# Mutating a minibinder against a DUF1573 protein

Our target was a DUF1573 domain-containing protein from the bacterial family Rikenellaceae. The site lay mostly on its beta strands, where a patch of leucine and phenylalanine side chains sat among polar and charged residues.

Here is the target sequence: MLRDFVYIVAAALMMVSCGGRQTQYATASHPVDLRTITIDNESAERGVSDTLRLGRLHSGEVIAKTIRVKNESDEPVVLTRHHVSCGCLSVQYDRKPIAKDQSGDINIKFDSRTMNGLQLKTLVLYFAEKGRPMRIFIEAEVE

And here is the starting design, a helical minibinder of 65 residues: PPLTEEEREDILSRVEFYAFRFEGGPEAERVDRLKDRFYGNRVASEEFYRELQELYDEYRRRAAQ

In silico complex, binder last:
Amino acid sequence: MLRDFVYIVAAALMMVSCGGRQTQYATASHPVDLRTITIDNESAERGVSDTLRLGRLHSGEVIAKTIRVKNESDEPVVLTRHHVSCGCLSVQYDRKPIAKDQSGDINIKFDSRTMNGLQLKTLVLYFAEKGRPMRIFIEAEVE
Amino acid sequence: PPLTEEEREDILSRVEFYAFRFEGGPEAERVDRLKDRFYGNRVASEEFYRELQELYDEYRRRAAQ
């Protein structure tokens, strides 16, 4: 009798907690592999390219990566626009100038939904001033 | 039939990737010619796809060592 009453109360609390907990207090970061790319006067003129190798994924996984852009050039770095080769790429970055010796982050998500085999996708990031855009290749093997 | 925009972007991504990976190597001129052909022709040819496959195979061989 008393034990059954306690179980009912506990079950009700779990249902309320489950609904609220899932959306409000997710403080754990998703796994993030931070890559730093440095832009100096030479690389700004020549152009910067890099590859993010995501490894093997199961189709439907969403992978998040952060690229840190460090400005070691004599001019501010301002990211103004981007191009993605696939709607599978989501990209977020600050448009504020990155001063000399400062850094800014580019957050990238890759959605492997409906994919199979080797995936090579492209992100192009454009700067406000003269210079070649930065190219980031996304490489994944999706099963 | 002409390529969809998604198909064009996928091919372009592969060609640009090989231009990056094979830069300064024996394949660089071949990759540059493929890139020029793609930009100059909206529809890829059977020969173009064969050369893409050969570059893929070479990339995989180097990765496997």
């Amino acid at each position: 009798m008393l034990r059954d009453f306690v179980y009912i109360v506990a079950a009700a609390l779990m249902m309320v907690s489950c609904g609220g907990r899932q959306t409000q207090y997710a403080t754990a970061s998703h796994p993030v592999d931070l890559r730093t790319i440095t832009i100096d006067n030479e690389s700004a003129e020549r152009g910067v390219s890099d590859t993010l190798r995501l490894g093997r994924l199961h189709s439907g996984e969403v992978i998040a990566k952060t690229i840190r852009v460090k400005n070691e050039s004599d001019e501010p770095v301002v990211l103004t626009r981007h191009h993605v080769s696939c709607g599978c790429l989501s990209v977020q970055y600050d448009r504020k100038p990155i001063a000399k010796d400062q850094s800014g982050d580019i957050n990238i998500k890759f959605d492997s939904r409906t994919m199979n085999g080797l995936q090579l996708k492209t992100l192009v990031l454009y700067f406000a001033e003269k210079g070649r855009p930065m190219r980031i290749f996304i490489e994944a093997e999706v099963e | 039939p002409p390529l969809t925009e998604e198909e064009r972007e996928d091919i372009l991504s592969r060609v640009e990737f090989y231009a990056f990976r094979f830069e300064g190597g024996p394949e660089a001129e071949r990759v540059d010619r493929l890139k020029d052909r793609f930009y100059g022709n909206r529809v890829a040819s059977e020969e173009f796809y064969r050369e893409l496959q050969e570059l893929y195979d070479e990339y995989r061989r180097r990765a496997a060592q």

All the structures and binding effects we will discuss were computed, not measured.

The binder met the site mainly through helix 1, with help from helix 3. A script chose the mutations, always in the binder, and each variant was compared with its parent, the best design up to that point.

## 1. F20Q and Y59H

Let us begin with two aromatic residues. The binder's Phe20, on helix 1, rested against target Ser49, Asp50 and Phe137, while its Tyr59, on helix 3, hydrogen-bonded to target Glu139.

Predicted binding was much weaker, and the variant could not be placed reliably on the target. Losing the large rings may have loosened both helices, although we cannot separate the two effects.

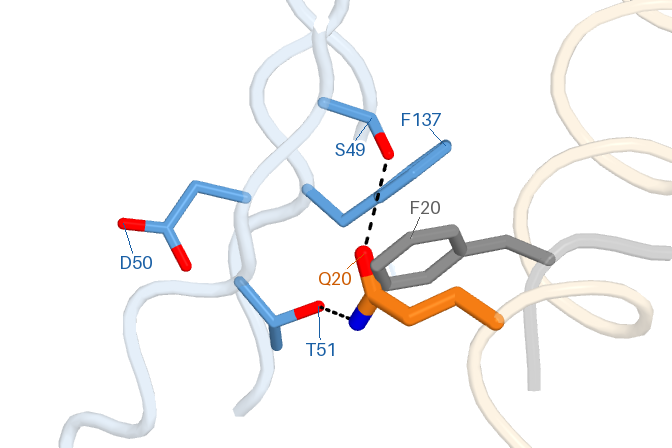
F20Q is shown beside target Ser49, Asp50, Thr51 and Phe137, with the old side chain gray, the new one orange and target residues blue. In every panel, a dashed line is a polar contact in that particular model; the discussion ignores those that don't recur across predictions.

## 2. N41G, L55I and A63E

The binder's Asn41 lay in a loop, and its Leu55 and Ala63 in helix 3. None touched the target consistently.

This combination greatly weakened predicted binding and left no trustworthy complex. The parent's contacts do not explain it, though a more flexible loop or the added negative charge might have contributed.

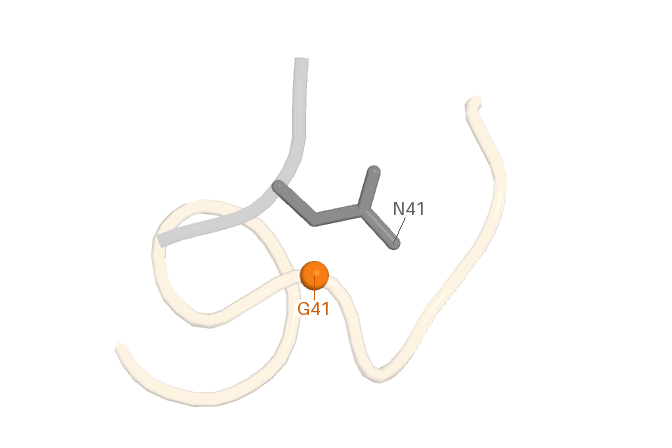
N41G is shown with the variant overlaid on the parent's pose, with no target residue near enough to draw.

## 3. E9S, R14M and F20Q

Along binder helix 1, Glu9 hydrogen-bonded to target His83 and touched Ser85. Binder Arg14 hydrogen-bonded to the backbone of target Leu118 and leaned on Leu120, while binder Phe20 met target Ser49, Asp50 and Phe137.

The result was weaker predicted binding, with an uncertain placement. Methionine cannot donate arginine's hydrogen bond, and glutamine lacks a ring, so either loss could have mattered.

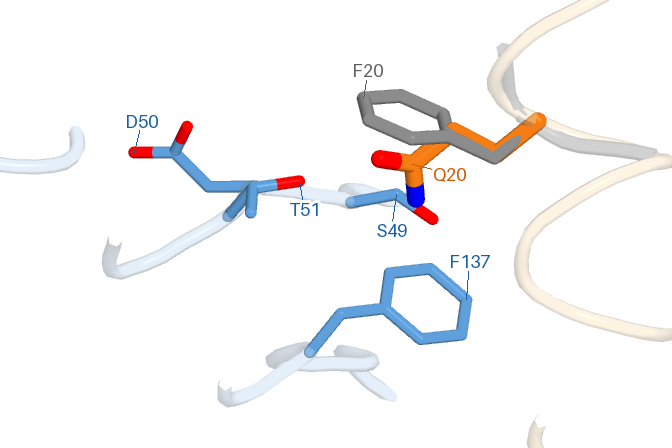
F20Q is overlaid on the parent's pose beside target Ser49, Asp50, Thr51 and Phe137.

## 4. R21N and Y59Q

Arg21, on binder helix 1, sat close to another positive charge, target Arg53. Binder Tyr59 lay against target Glu139 and hydrogen-bonded to it.

With amides at both positions, predicted binding became far weaker, and no dependable pose emerged. Separating like charges should ordinarily help, which makes the missing tyrosine the likelier cause.

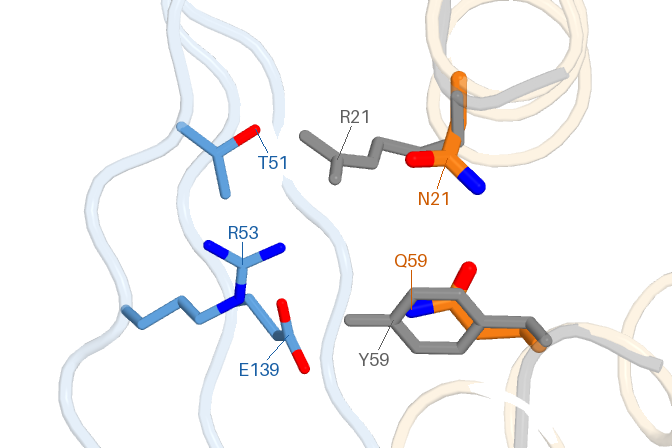
Y59Q and R21N are overlaid on the parent's pose near target Thr51, Arg53 and Glu139.

## 5. R14K and Y59F

Now consider two conservative mutations. Lysine kept the charge of binder Arg14, which contacted target Leu118 and Leu120. Phenylalanine kept the ring of binder Tyr59, the partner of target Glu139.

Binding was predicted to be much weaker, and the new contacts could not be assigned. Lysine's shorter reach and phenylalanine's lack of a hydroxyl may each have cost a hydrogen bond useful to this parent.

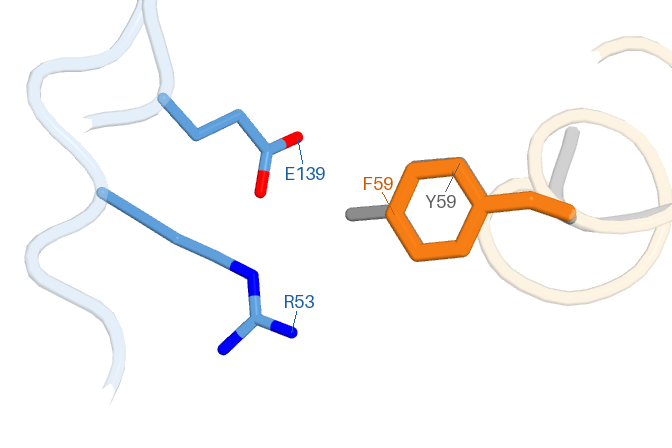
Y59F is superimposed on the parent's pose beside target Arg53 and Glu139.

## 6. E16D and Y59F

Here the binder's Glu16, which lay against target Phe137 from helix 1, was shortened by one carbon. Binder Tyr59 again gave up the hydroxyl directed at target Glu139.

Predicted binding weakened sharply, with no reliable arrangement of the two proteins. Suspicion fell on the recurring tyrosine mutation, but it had not been tested alone.

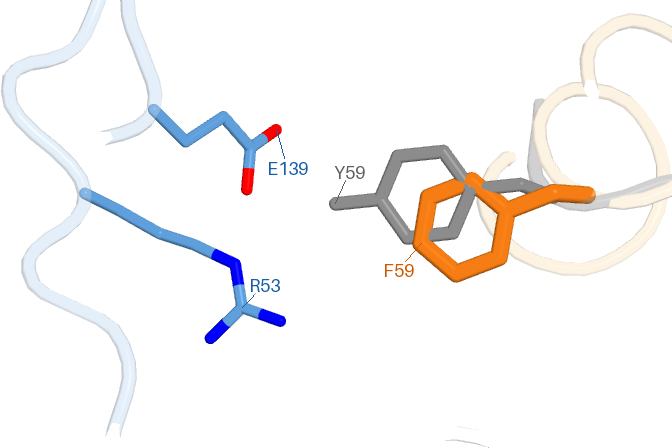
Target Arg53 and Glu139 are drawn with Y59F, overlaid on the parent's pose.

## 7. E9L and R14E

Binder Glu9, next to target His83 and Ser85, became hydrophobic. Binder Arg14, which reached the backbone of target Leu118, had its charge reversed.

The variant had far weaker predicted binding and no convincing pose. A backbone carbonyl needs a hydrogen-bond donor, so glutamate was plausibly a poor substitute for arginine.

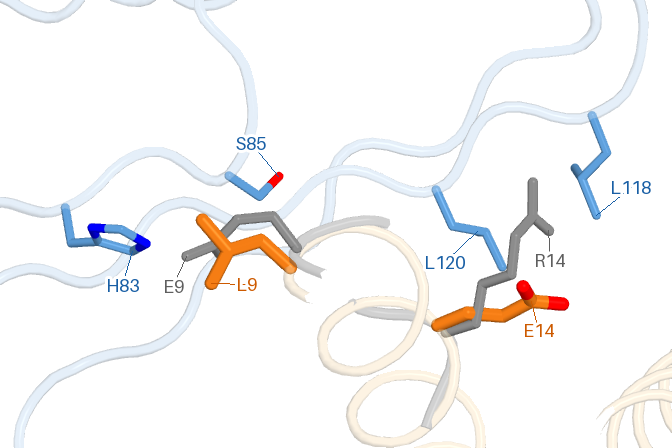
E9L and R14E are overlaid on the parent's pose with target His83, Ser85, Leu118 and Leu120.

## 8. D10Y, Y56F and Y59F

Asp10, on binder helix 1, formed a salt bridge with target Lys121. On binder helix 3, Tyr56 touched target Leu118 and Tyr59 engaged target Glu139.

Predicted binding came out much weaker, and the binder's position was unresolved. Neutral tyrosine cannot form that salt bridge, though the two missing hydroxyls could also have been responsible.

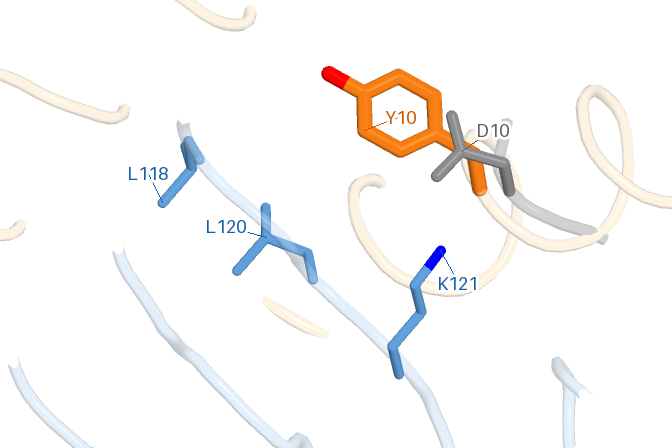
D10Y is superimposed on the parent's pose near target Leu118, Leu120 and Lys121.

## 9. D10G and R14I

These binder positions lay one helical turn apart, Asp10 paired with target Lys121 and Arg14 against target Leu118 and Leu120.

Together the mutations made predicted binding far weaker, leaving no credible complex to inspect. Neither replacement offers a polar side chain, and glycine may also have destabilized the helix.

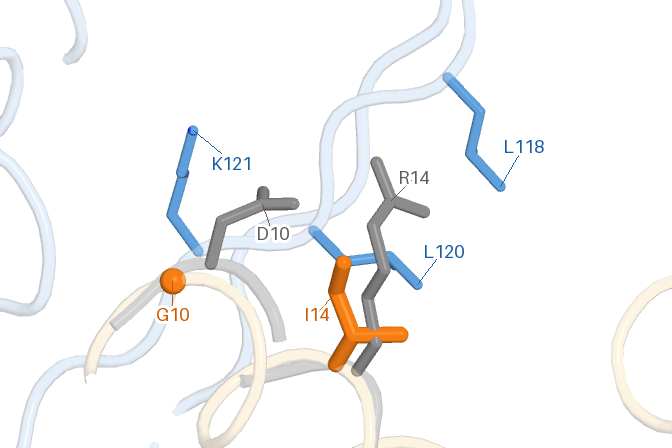
R14I and D10G are overlaid on the parent's pose beside target Leu118, Leu120 and Lys121.

## 10. E16A and F17W

We turn to the middle of binder helix 1, where Glu16 and Phe17 both touched target Phe137. The Phe17 ring also met target Leu120.

Predicted binding was weaker. Binder Ala16 made no lasting contact, while Trp17 kept the old ring's partners and reached target Glu139. The binder shifted, losing the hydrogen bond from its Ser13 to target Thr122 and the contact between its Phe20 and target Asp50. Perhaps the bulkier ring displaced the helix, or alanine left it less supported.

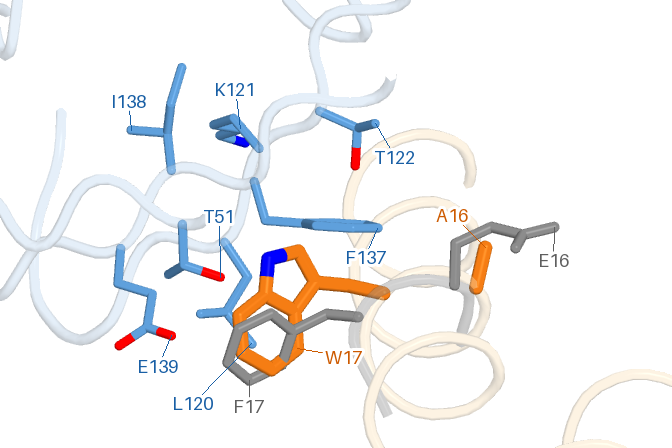
F17W and E16A appear with target Thr51, Leu120, Lys121, Thr122, Phe137, Ile138 and Glu139.

## 11. E9M, E16D and F17L

This variant changed binder Glu9, the partner of target His83, along with the binder's Glu16 and Phe17, which between them covered target Phe137 and Leu120.

A large loss of predicted binding followed, and the pose was doubtful. The smaller side chains at positions 16 and 17 probably covered the hydrophobic patch less well.

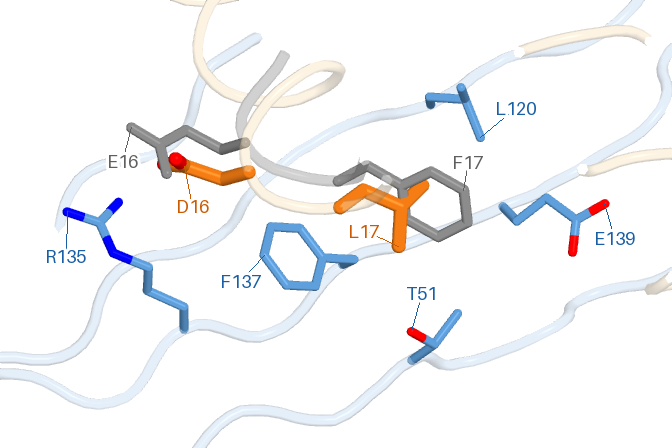
F17L and E16D are shown among target Thr51, Leu120, Arg135, Phe137 and Glu139.

## 12. E9D, R14M and E16R

Three charged binder residues changed together: Glu9 by target His83, Arg14 by target Leu118 and Leu120, and Glu16 on target Phe137.

The prediction was for much weaker binding, without a settled pose. Methionine again removed the donor at position 14, and a positive charge at position 16 may have been unwelcome near target Arg135.

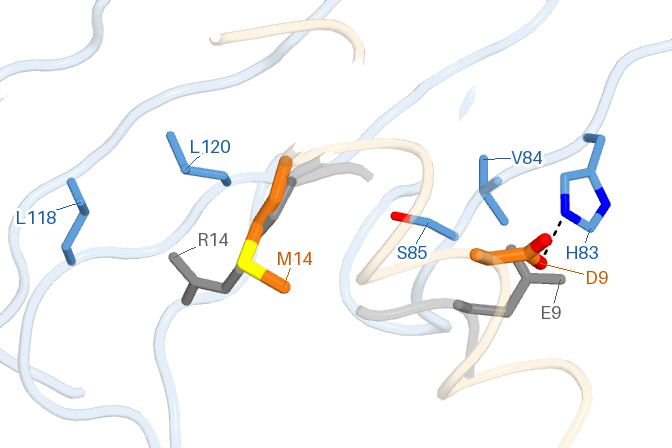
R14M and E9D appear beside target His83, Val84, Ser85, Leu118 and Leu120.

## 13. F17L and F20V

The binder's Phe17 and Phe20 shared target Phe137, the first also touching target Leu120 and the second target Ser49 and Asp50. Both became aliphatic.

Predicted binding was far weaker, and no placement could be trusted. Hydrophobicity alone was apparently insufficient, perhaps because broad rings cover a strand surface better than small branched side chains. The starting design remained the parent.

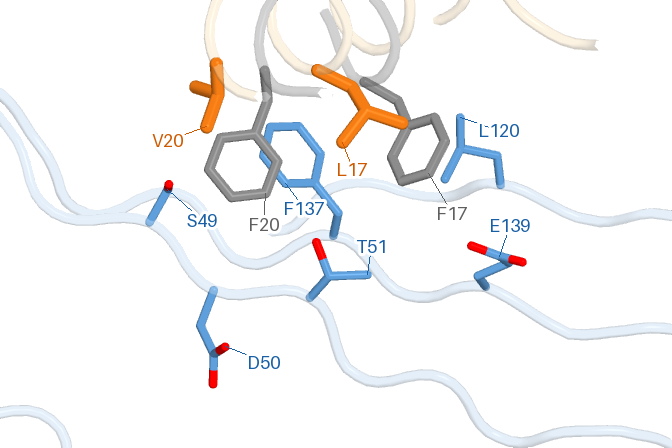
F17L and F20V are drawn with target Ser49, Asp50, Thr51, Leu120, Phe137 and Glu139.

## 14. R21E and F38L

Binder Arg21, facing target Arg53, had its charge reversed. Phe38, on binder helix 2, had no regular partner on the target.

Predicted binding grew stronger, and both mutations were carried forward. Binder Glu21 formed a salt bridge with target Arg53 and a hydrogen bond to Thr51. Elsewhere, binder Phe17 gained contact with target Thr51, and binder Tyr59 with target Leu118. Since the binder's Leu38 stayed out of the interface, turning repulsion into attraction was the likeliest explanation, although R21E was not tested alone.

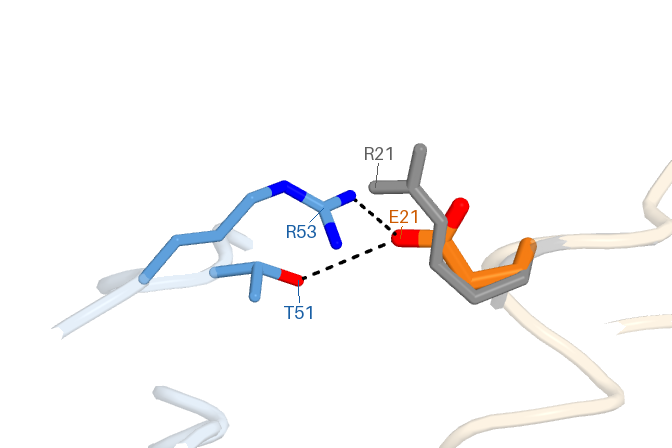
R21E is shown with target Thr51 and Arg53, with the old binder overlaid on the new pose.

## 15. F20Y, L55I and A63R

Binder Phe20, resting on target Ser49, Asp50 and Phe137, acquired a hydroxyl. On binder helix 3, neither Leu55 nor Ala63 had a persistent target contact.

This variant was predicted to bind more strongly and became the parent. Its Tyr20 kept the ring's contacts and hydrogen-bonded to the backbone of target Ser49. Its Arg63 lay against target Arg53 despite their like charges, while its Ile55 remained uninvolved. Binder Ser13 exchanged a hydrogen bond to target Ser85 for bonds to the backbone of Leu120 and Thr122. Better backbone bonding may explain the gain, but no single mutation can claim it.

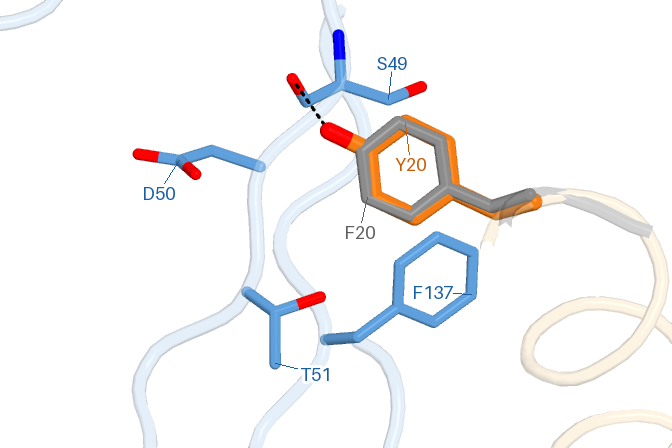
F20Y appears beside target Ser49, Asp50, Thr51 and Phe137.

## 16. E9P and D10H

Back near the start of binder helix 1, Glu9 still hydrogen-bonded to target His83, and Asp10 still paired with target Lys121.

Predicted binding fell steeply, so the parent stayed. Binder Pro9 had no stable contact, and His10 only grazed target Ser85. The lost salt bridge was a likely cause, possibly compounded by proline's tendency to disrupt helices.

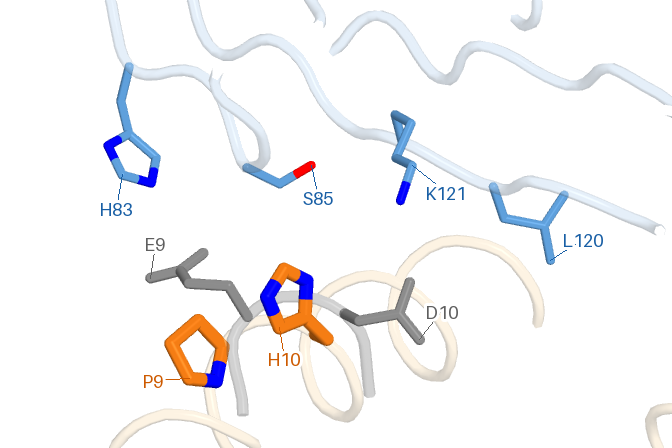
D10H and E9P are shown with target His83, Ser85, Leu120 and Lys121.

## 17. Y18L and F22A

Two aromatic residues on binder helix 1 became smaller. In this parent Tyr18 touched target Leu120, whereas Phe22 had no consistent target contact.

Stronger predicted binding made this the new parent, although neither new side chain engaged the target. Binder Glu16 gained a salt bridge with target Arg135, binder Phe17 reached target Glu139, and binder Tyr56 met target Leu120. Meanwhile Phe17 left target Thr51, and binder Tyr59 lost its contact with target Leu118 and its hydrogen bond to Glu139. Removing bulk may have let the helices settle differently.

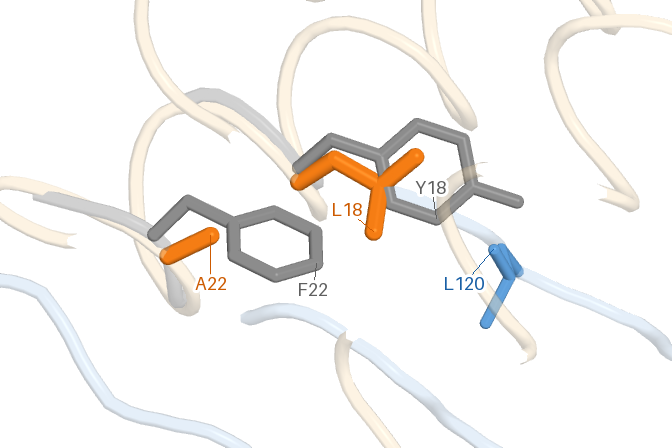
Y18L and F22A are drawn with target Leu120.

## 18. L12E, V15I and D32R

The binder's Leu12 and Val15 sat on helix 1, and its Asp32 on helix 2. None was in sustained contact with the target.

Predicted binding was essentially unchanged, and the parent was retained. The new side chains also stayed off the target, which probably explains the tolerance. Binder Glu21 gained packing against target Thr51, while binder Glu16 lost its salt bridge with target Arg135.

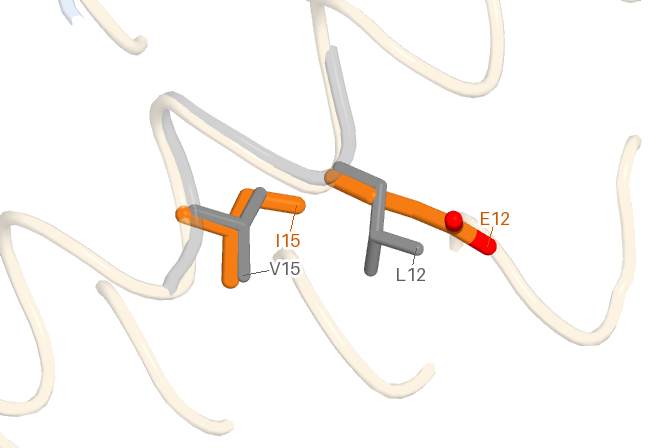
L12E and V15I are shown, with no target residue close enough to draw.

## 19. E9A and F17Y

Binder Glu9 hydrogen-bonded to target His83, and binder Phe17 lay across target Leu120, Phe137 and Glu139.

These mutations left predicted binding about the same and were not kept. Binder Ala9 merely brushed target Ser85, while binder Tyr17 preserved the ring's contacts and added a hydrogen bond to target Glu139. A gain may have offset a loss, or neither mutation mattered much.

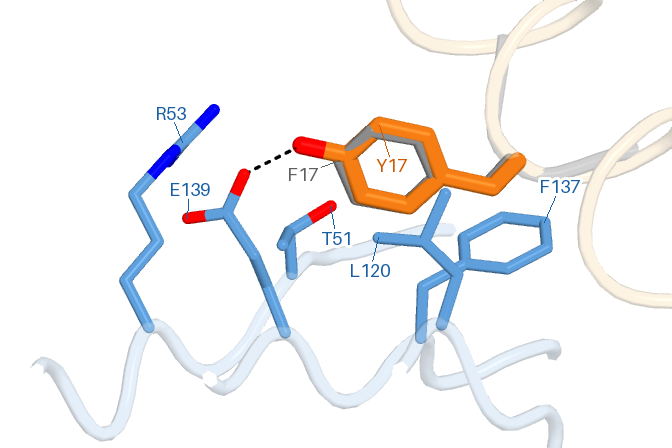
F17Y appears among target Thr51, Arg53, Leu120, Phe137 and Glu139.

## What the predictions favored

The best design was variant 17, whose predicted binding was far stronger than that of the starting design. It carried Y18L, F20Y, R21E, F22A, F38L, L55I and A63R, and its interface was modelled with confidence.

Here is its sequence: PPLTEEEREDILSRVEFLAYEAEGGPEAERVDRLKDRLYGNRVASEEFYRELQEIYDEYRRRRAQ

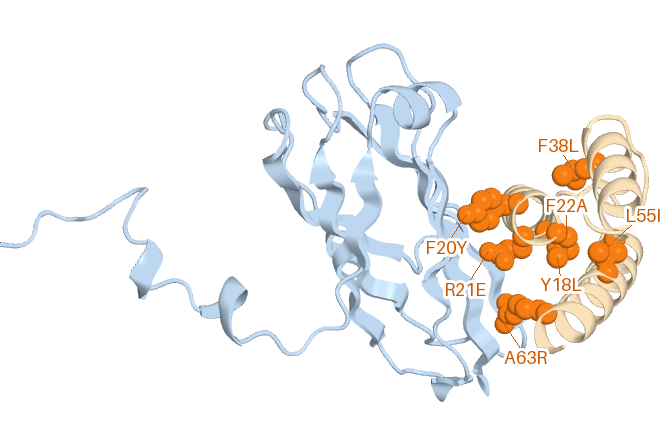
The final complex is shown with the target pale blue, the binder pale orange and side chains that differ from the start as orange spheres.

So what did this target want? At the centre, the predictions favored aromatic rings on binder helix 1: phenylalanine or perhaps tyrosine at position 17, over target Leu120 and Phe137, and tyrosine at 20, reaching the backbone of target Ser49.

Around those rings, they favored complementary charges, with binder Asp10, Glu16 and Glu21 facing target Lys121, Arg135 and Arg53, respectively. The binder's Ser13 and Arg14 supplied hydrogen bonds to the target backbone, while its Glu9 seemed more negotiable.

On helix 3, they favored keeping both tyrosines, although their partners changed. In the final model, binder Tyr56 covered target Leu118 and Leu120 and hydrogen-bonded to Glu139, binder Tyr59 hydrogen-bonded to target Arg53, and binder Arg63 formed a salt bridge with target Glu139.

Because mutations always came in groups, each preference remains an inference. With that caution, the predictions argued against removing the rings at binder positions 17 and 20, replacing its Asp10, Arg14 or Tyr59, or placing positive charges at its positions 16 and 21.